# Reading a nanobody interface with a RelE/ParE family toxin

The target is a type II toxin-antitoxin system RelE/ParE family toxin from the Terrabacteria group, possibly one domain of it.

Target sequence: MLLTYRVENANRRVEKQILRLPRQVRNRVARAILELETNPRPHRCKKLVDDIYRVRVGRYRVIYKIFDSEKLVLIGKVARRSEDTYSDIKELF

Starting nanobody, numbered sequentially along the chain: EVQLVESGGGVVQPGGSLRLSCVASRIIVRLNNMAWYRQTPGNQRDWLATISFRDRTNYADSVKGRFTVSRDNAKNTVYLQMNSLRPEDTALYYCRDLNYEYWGQGTLVTVSS

The predicted pose of the binder on its target:
């Protein structure tokens, strides 16, 4: 039986962050997000706090929260590495 | 501050139906990812259903086909329609705001002859 997570953006703000990415970056970010469906903790992920993780896609970071029992991943932020100061990580969601 | 209030629980016979409500204050339900859980004494809360802010739904295998989650944005309310109820559905039912990690106090559902 394959374990598959549903991946959702936490809100409309995240949708806008993704749509504003340059096209080639957006495609790579979309692929990285899709891969979370079958592997929510890929080798290169980093646990930030509680159930909140990040993966890097080039100069960008995807910050997400894992709900294992619910088989759900919420995408909380997509931003350039230099713009992400870790303030208010828990408020992203 | 966020408040979630569940209601609609009660006693029902096997095969019966109930609709649970979760009324939210201080949040806009249509903008949040919401979920339903249930808990029996001595056990952890079991996830039942999720409704995304885009109205996409997902269900635990144990309730798929019998339970339906929905929402009414005008009333800031999330619903759980429960059909074909079984004695094992007896539990305290909770709604949860997944974005803010907030829980209601629960509403009791008892399914018995």
């Amino acid at each position: 039986m394959l374990l598959t997570y549903r991946v959702e953006n936490a809100n409309r703000r995240v949708e806008k962050q993704i749509l504003r990415l340059p096209r080639q970056v957006r495609n790579r970010v979309a692929r990285a997000i899709l891969e979370l469906e079958t592997n929510p903790r890929p080798h290169r992920c980093k646990k930030l706090v509680d159930d909140i993780y990040r993966v890097r896609v080039g100069r960008y970071r995807v910050i997400y929260k894992i709900f294992d029992s619910e088989k759900l991943v919420l995408i909380g932020k997509v931003a350039r590495r230099s713009e992400d100061t870790y303030s208010d990580i828990k408020e992203l969601f | 501050e966020v408040q979630l209030v569940e209601s609609g629980g009660g006693v029902v016979q096997p095969g019966g139906s109930l609709r649970l409500s979760c009324v939210a204050s201080r949040i806009i339900v249509r903008l949040n990812n919401m979920a339903w859980y249930r808990q029996t004494p001595g056990n952890q809360r079991d996830w039942l259903a999720t409704i995304s802010f885009r109205d996409r739904t997902n269900y635990a295998d144990s309730v798929k086909g019998r339970f339906t989650v929905s929402r009414d944005n005008a009333k800031n309310t999330v619903y759980l329609q429960m059909n074909s109820l079984r004695p094992e559905d007896t539990a305290l039912y909770y709604c949860r705001d997944l974005n803010y990690e907030y829980w209601g106090q629960g509403t009791l559902v008892t399914v018995s002859s």

All structures and binding effects described here are computed predictions, and none has been measured.

## CDR2 and the target's R12–E15 helix

Trial 1. What does F53->S do in the nanobody's CDR2?

Result: It is expected to hurt binding. In the parent, the best design so far, F53 lies against target N9, A10, N11, R12 and E15, spanning strand, loop and helix. The variant cannot be placed confidently on the target, probably because serine is too small to cover that surface. F53 stays.

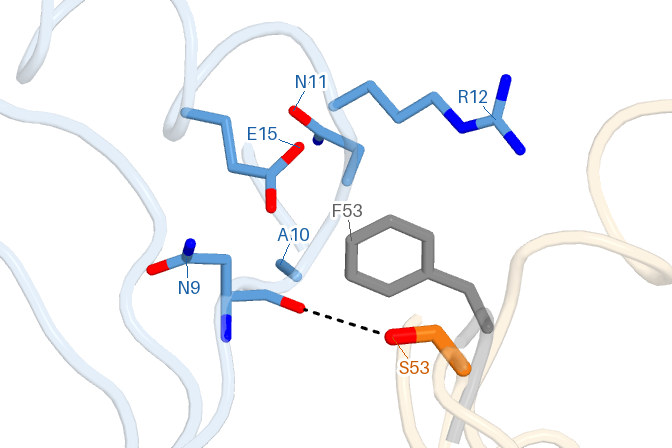
F53->S near target N9, A10, N11, R12 and E15, with the old side chain gray, the new one orange and target residues blue. In every panel, a dashed line is a polar contact in that particular model; the text follows the consensus of the predictions, so the two can differ.

Trial 2. How does the neighboring substitution R54->S fare?

Result: This is also expected to hurt. R54 forms a salt bridge with target E15 while sitting near the like-charged target R12. Serine gives no reliable pose, suggesting that the attraction is worth more than the repulsion costs. The parent keeps R54.

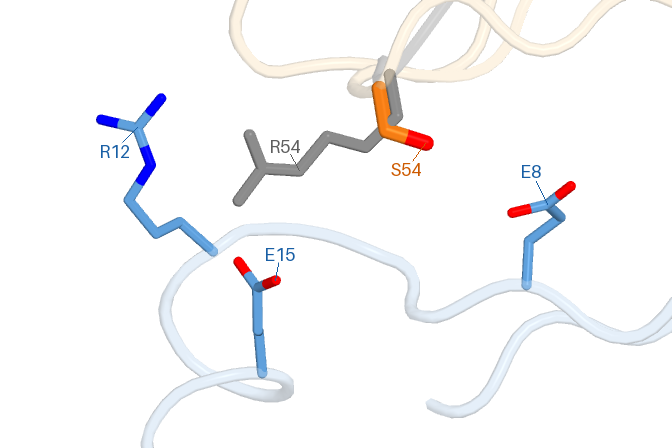
R54->S with target E8, R12 and E15.

## CDR3, CDR2 and the target's strands

Trial 3. What follows from E101->Y in CDR3?

Result: The substitution is expected to hurt and is dropped. E101 pairs with K65 on a target strand. Tyrosine has no negative charge to offer that lysine, which may be why the modelled complex becomes uncertain.

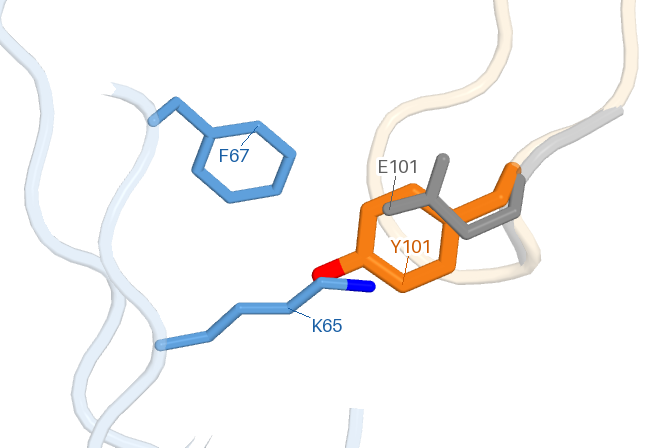
E101->Y, laid onto the parent's pose, with target K65 and F67.

Trial 4. Back in CDR2, what is the effect of R56->G?

Result: Binding is expected to suffer, so R56 remains. The arginine makes a salt bridge with target E8, whereas the glycine variant has no dependable pose. Losing the charge pair and loosening the loop could both contribute.

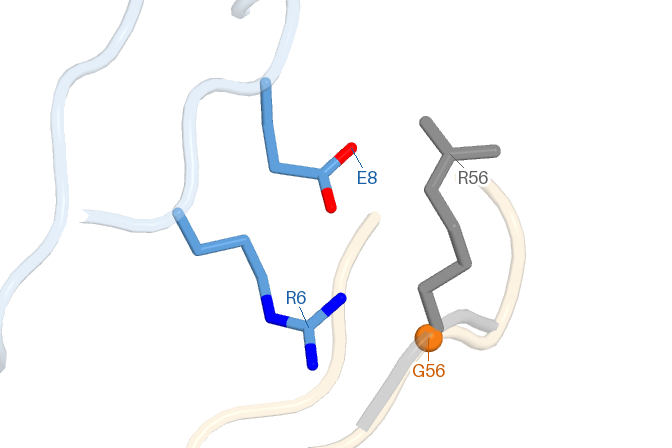
R56->G with target R6 and E8.

Trial 5. How does S52->H compare with the parent?

Result: It is expected to hurt and is set aside. S52 rests against target E8, and with histidine the binding arrangement is unclear. A ring may be too bulky for the space the serine occupies.

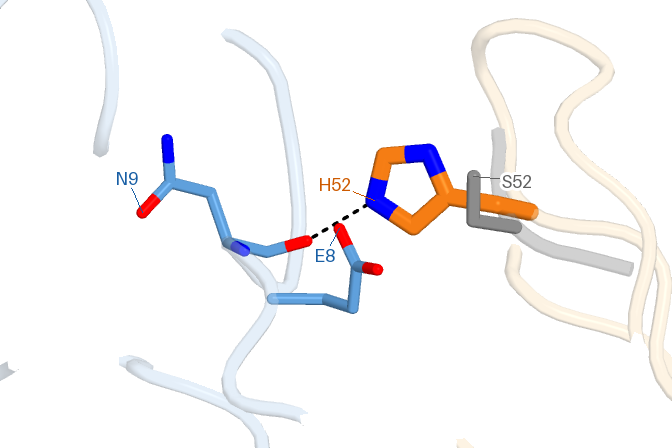
S52->H with target E8 and N9.

Trial 6. And N58->K, further along CDR2?

Result: The prediction is that it hurts, leaving the starting design as the parent. N58 lies against target R6, while the lysine variant finds no convincing placement. A positive charge beside that arginine plausibly brings a repulsion that neutral asparagine avoids.

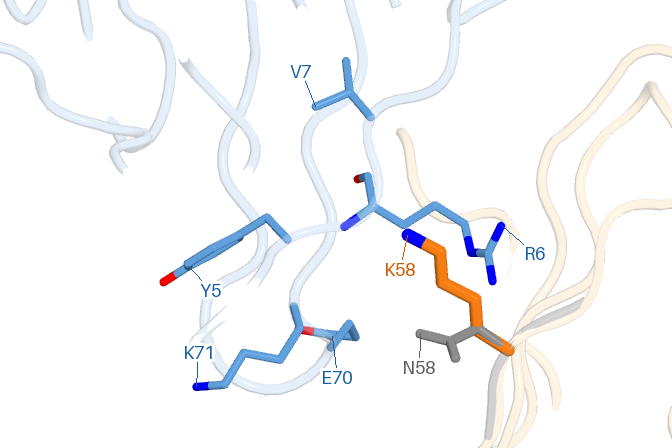
N58->K, laid onto the parent's pose, with target Y5, R6, V7, E70 and K71.

## CDR1 and the target's E8–A10 stretch

Trial 7. What happens with N33->H in CDR1?

Result: This is expected to help greatly, and the variant becomes the parent. N33 hydrogen-bonds to the backbone of target A10 and touches target L74. H33 packs against E8, A10 and L74 and bonds to the backbone of N9. Its ring seems to fill the site better while still offering a polar group to the backbone.

CDR2 adjusts as well. N58 gains a hydrogen bond to target R6, while the T57 backbone loses its own. S52 leaves target E8, and F53 leaves target N9.

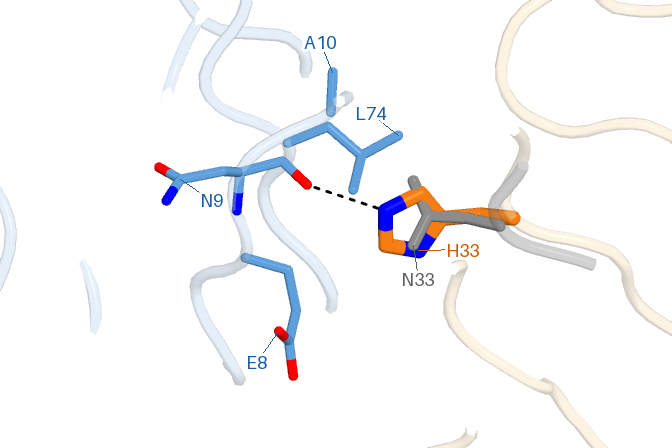
N33->H with target E8, N9, A10 and L74.

## CDR3 against the target's F93 and F67

Trial 8. What does N99->D do in CDR3?

Result: It is expected to hurt badly, so N99 stays. In the parent, N99 hydrogen-bonds to the backbone of target A10, bonds through its own backbone to target K65 and packs against target F93. The aspartate variant has no trustworthy pose. Although similar in shape, aspartate cannot donate a side-chain hydrogen bond and brings a charge, either of which could disturb this site.

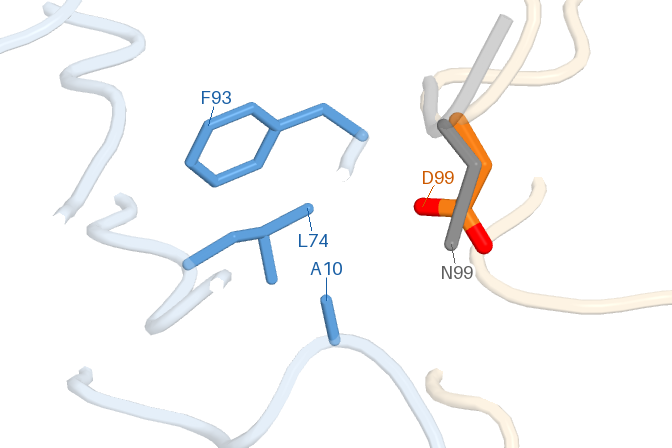
N99->D with target A10, L74 and F93.

Trial 9. What about L98->R next door?

Result: This too is expected to hurt severely and is discarded. L98 sits against target F67, and its backbone bonds to target K65. With arginine the complex is poorly defined, perhaps because a long, charged side chain is ill suited to this hydrophobic contact.

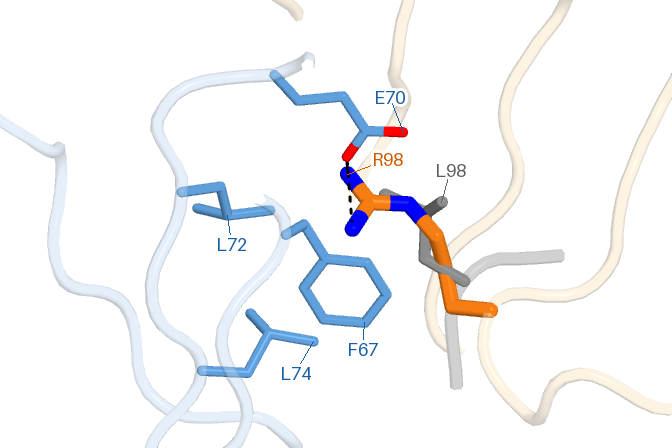
L98->R with target F67, E70, L72 and L74.

## CDR2 at the helix again

Trial 10. How does F53->L fare?

Result: The substitution is expected to hurt a great deal, and F53 is kept. The phenylalanine now covers target A10, N11, R12 and E15. Leucine, like serine earlier, yields no reliable placement. Hydrophobicity alone therefore seems insufficient, and the broad, flat ring is probably what this surface needs.

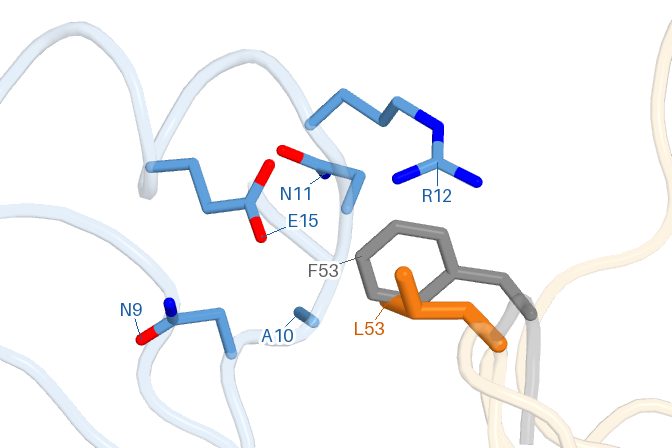
F53->L with target N9, A10, N11, R12 and E15.

Trial 11. What is the effect of R54->M?

Result: It is expected to hurt considerably, so R54 stays. The salt bridge to target E15 disappears, and M54 makes no lasting contact. R56 also loses its bridge to target E8, although binder Y100 gains contact with target F93. Since both a short and a long neutral replacement do worse, the positive charge likely matters here.

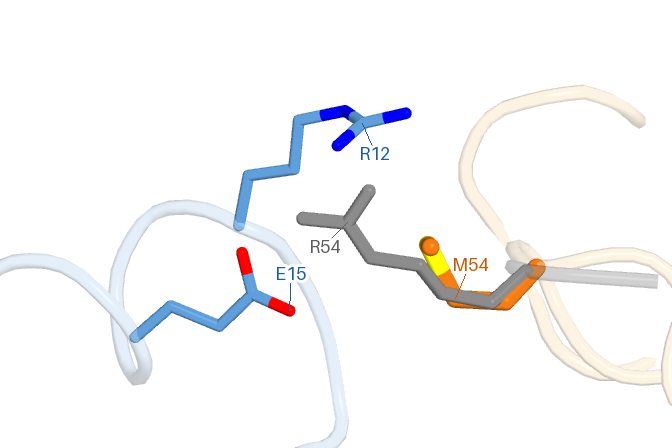
R54->M with target R12 and E15.

## CDR3 near the target's C-terminus

Trial 12. What comes of Y100->K in CDR3?

Result: This is expected to help substantially, and it joins H33 in the new parent. Y100 has no persistent target contact, whereas K100 packs against target F93. Lysine's flexible hydrocarbon stem can lie along an aromatic ring, and its charge may suit the nearby target E91. No salt bridge appears, however, and the one new contact may not explain so large a gain.

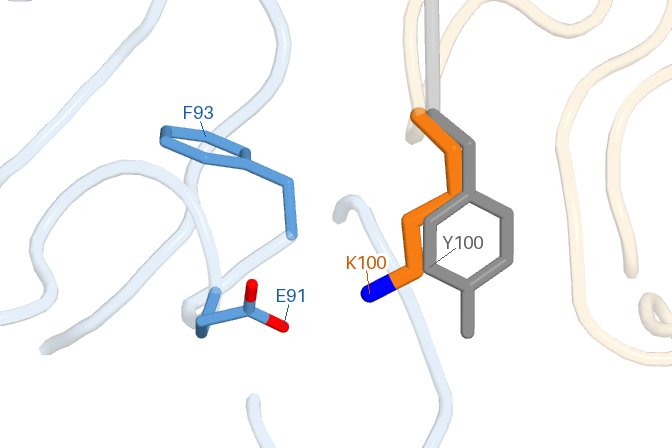
Y100->K with target E91 and F93.

## CDR1 at the edge of the interface

Trial 13. What does N32->R do in CDR1?

Result: It is expected to help, and R32 is carried forward with H33 and K100. Neither asparagine nor arginine holds a contact with the target here. Elsewhere, H33 gains a hydrogen bond to the backbone of target A10 and the T57 backbone regains its bond to target R6, while the backbones of L98 and N99 lose theirs to target K65. The benefit may be indirect, and these mixed changes do not clearly account for it.

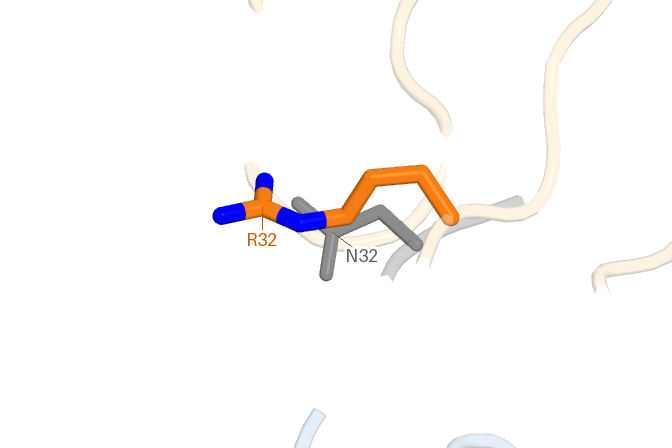
N32->R, with no target residue close enough to draw.

Trial 14. How does L31->S compare?

Result: It is expected to make little difference, and the parent is unchanged. Leucine and serine both only graze target A10, so there seems to be little packing to lose.

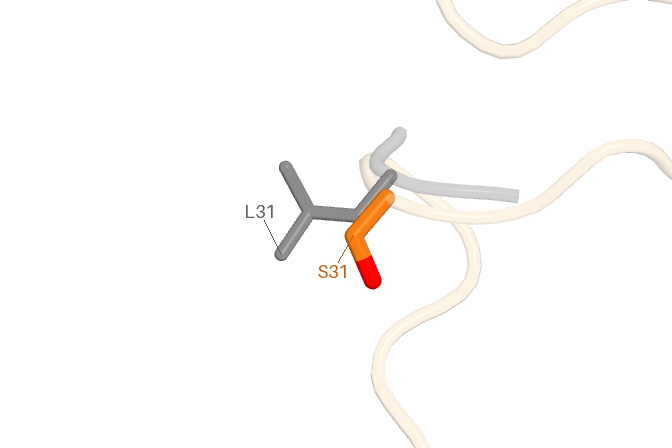
L31->S, with no target residue close enough to draw.

Trial 15. And L31->V at the same position?

Result: Predicted binding is again about level, and L31 is retained. Valine brushes target A10 as lightly as leucine does. With a polar and a hydrophobic replacement both tolerated, this side chain appears to contribute little.

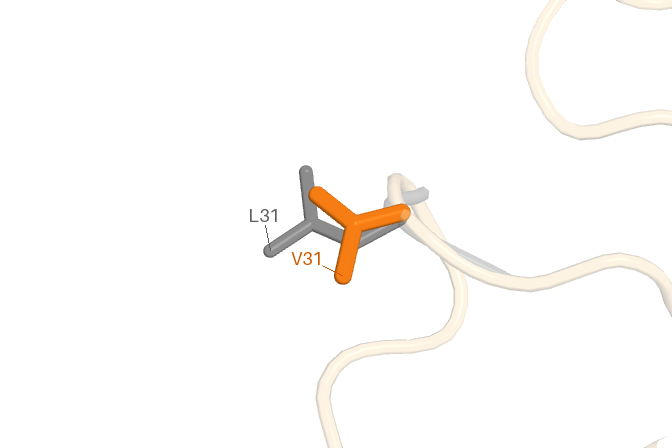
L31->V, with no target residue close enough to draw.

## Contacts with the target's E70 and R6

Trial 16. What follows from R96->N in CDR3?

Result: The substitution is expected to hurt and is not kept. R96 packs against target F67 and forms a salt bridge with target E70, while the shorter, neutral N96 maintains neither contact. K100 picks up a bridge to E70 and F53 regains target N9, but N99 loses its hydrogen bonds to the backbones of target A10 and F93, along with its packing on F93. R96 may thus also help hold CDR3 in position.

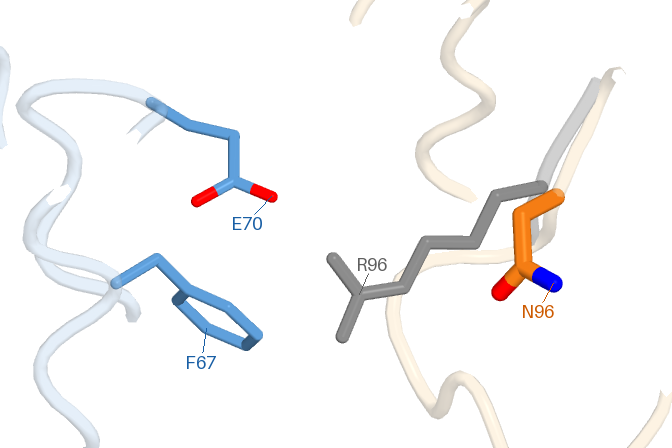
R96->N with target F67 and E70.

Trial 17. What does T57->S do in CDR2?

Result: It is expected to leave binding about the same, and T57 stays. The parent's backbone hydrogen bond to target R6 gives way to no consistent contact, which suggests that this bond adds little.

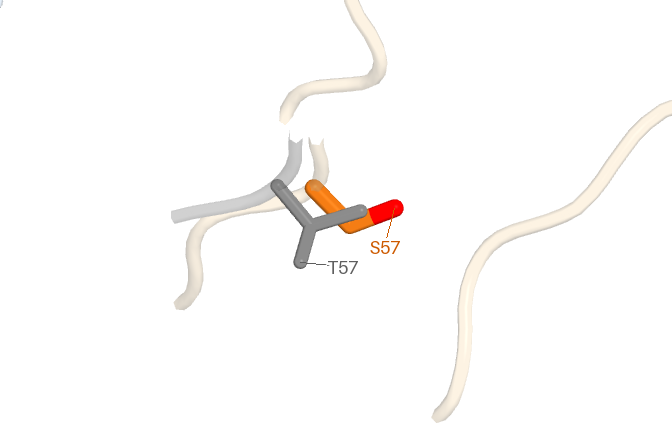
T57->S, with no target residue close enough to draw.

## What this target wants from a binder

The best design carries N32->R + N33->H + Y100->K. It is predicted to bind far better than the starting nanobody, and its interface is modelled with confidence.

Final sequence: EVQLVESGGGVVQPGGSLRLSCVASRIIVRLRHMAWYRQTPGNQRDWLATISFRDRTNYADSVKGRFTVSRDNAKNTVYLQMNSLRPEDTALYYCRDLNKEYWGQGTLVTVSS

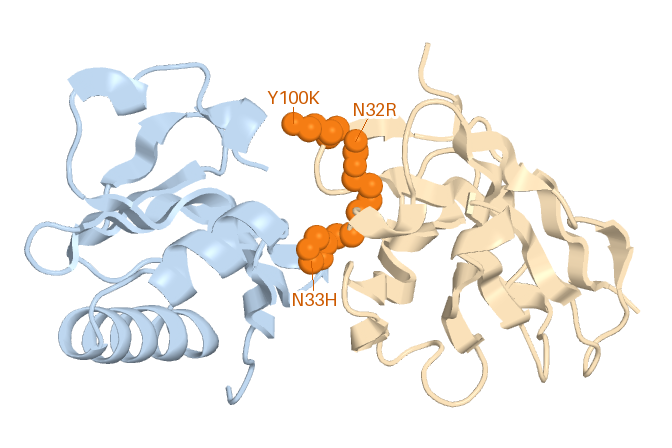
The final complex, with the target pale blue, the binder pale orange and side chains that differ from the start as orange spheres.

The predictions favor rings along the target's E8–E15 stretch: histidine at binder position 33, which combines packing with hydrogen bonds to the target backbone, and phenylalanine at 53. They also favor complementary charges, with binder R54, R56 and R96 meeting target E15, E8 and E70, and binder E101 meeting target K65.

In CDR3, they prefer hydrophobic L98 against target F67 and the neutral amide of N99 between target A10 and F93. Lysine at 100 and arginine at 32 are favored for less certain reasons, since neither holds a steady contact in the final model. Framework Y37 and W47 contact target E70 but are untested, while positions 31 and 57 tolerate the replacements tried.

The predictions argue against neutralizing the salt-bridging residues, shrinking F53, adding bulk at 52, or introducing a positive charge at 58 or 98 or a negative one at 99.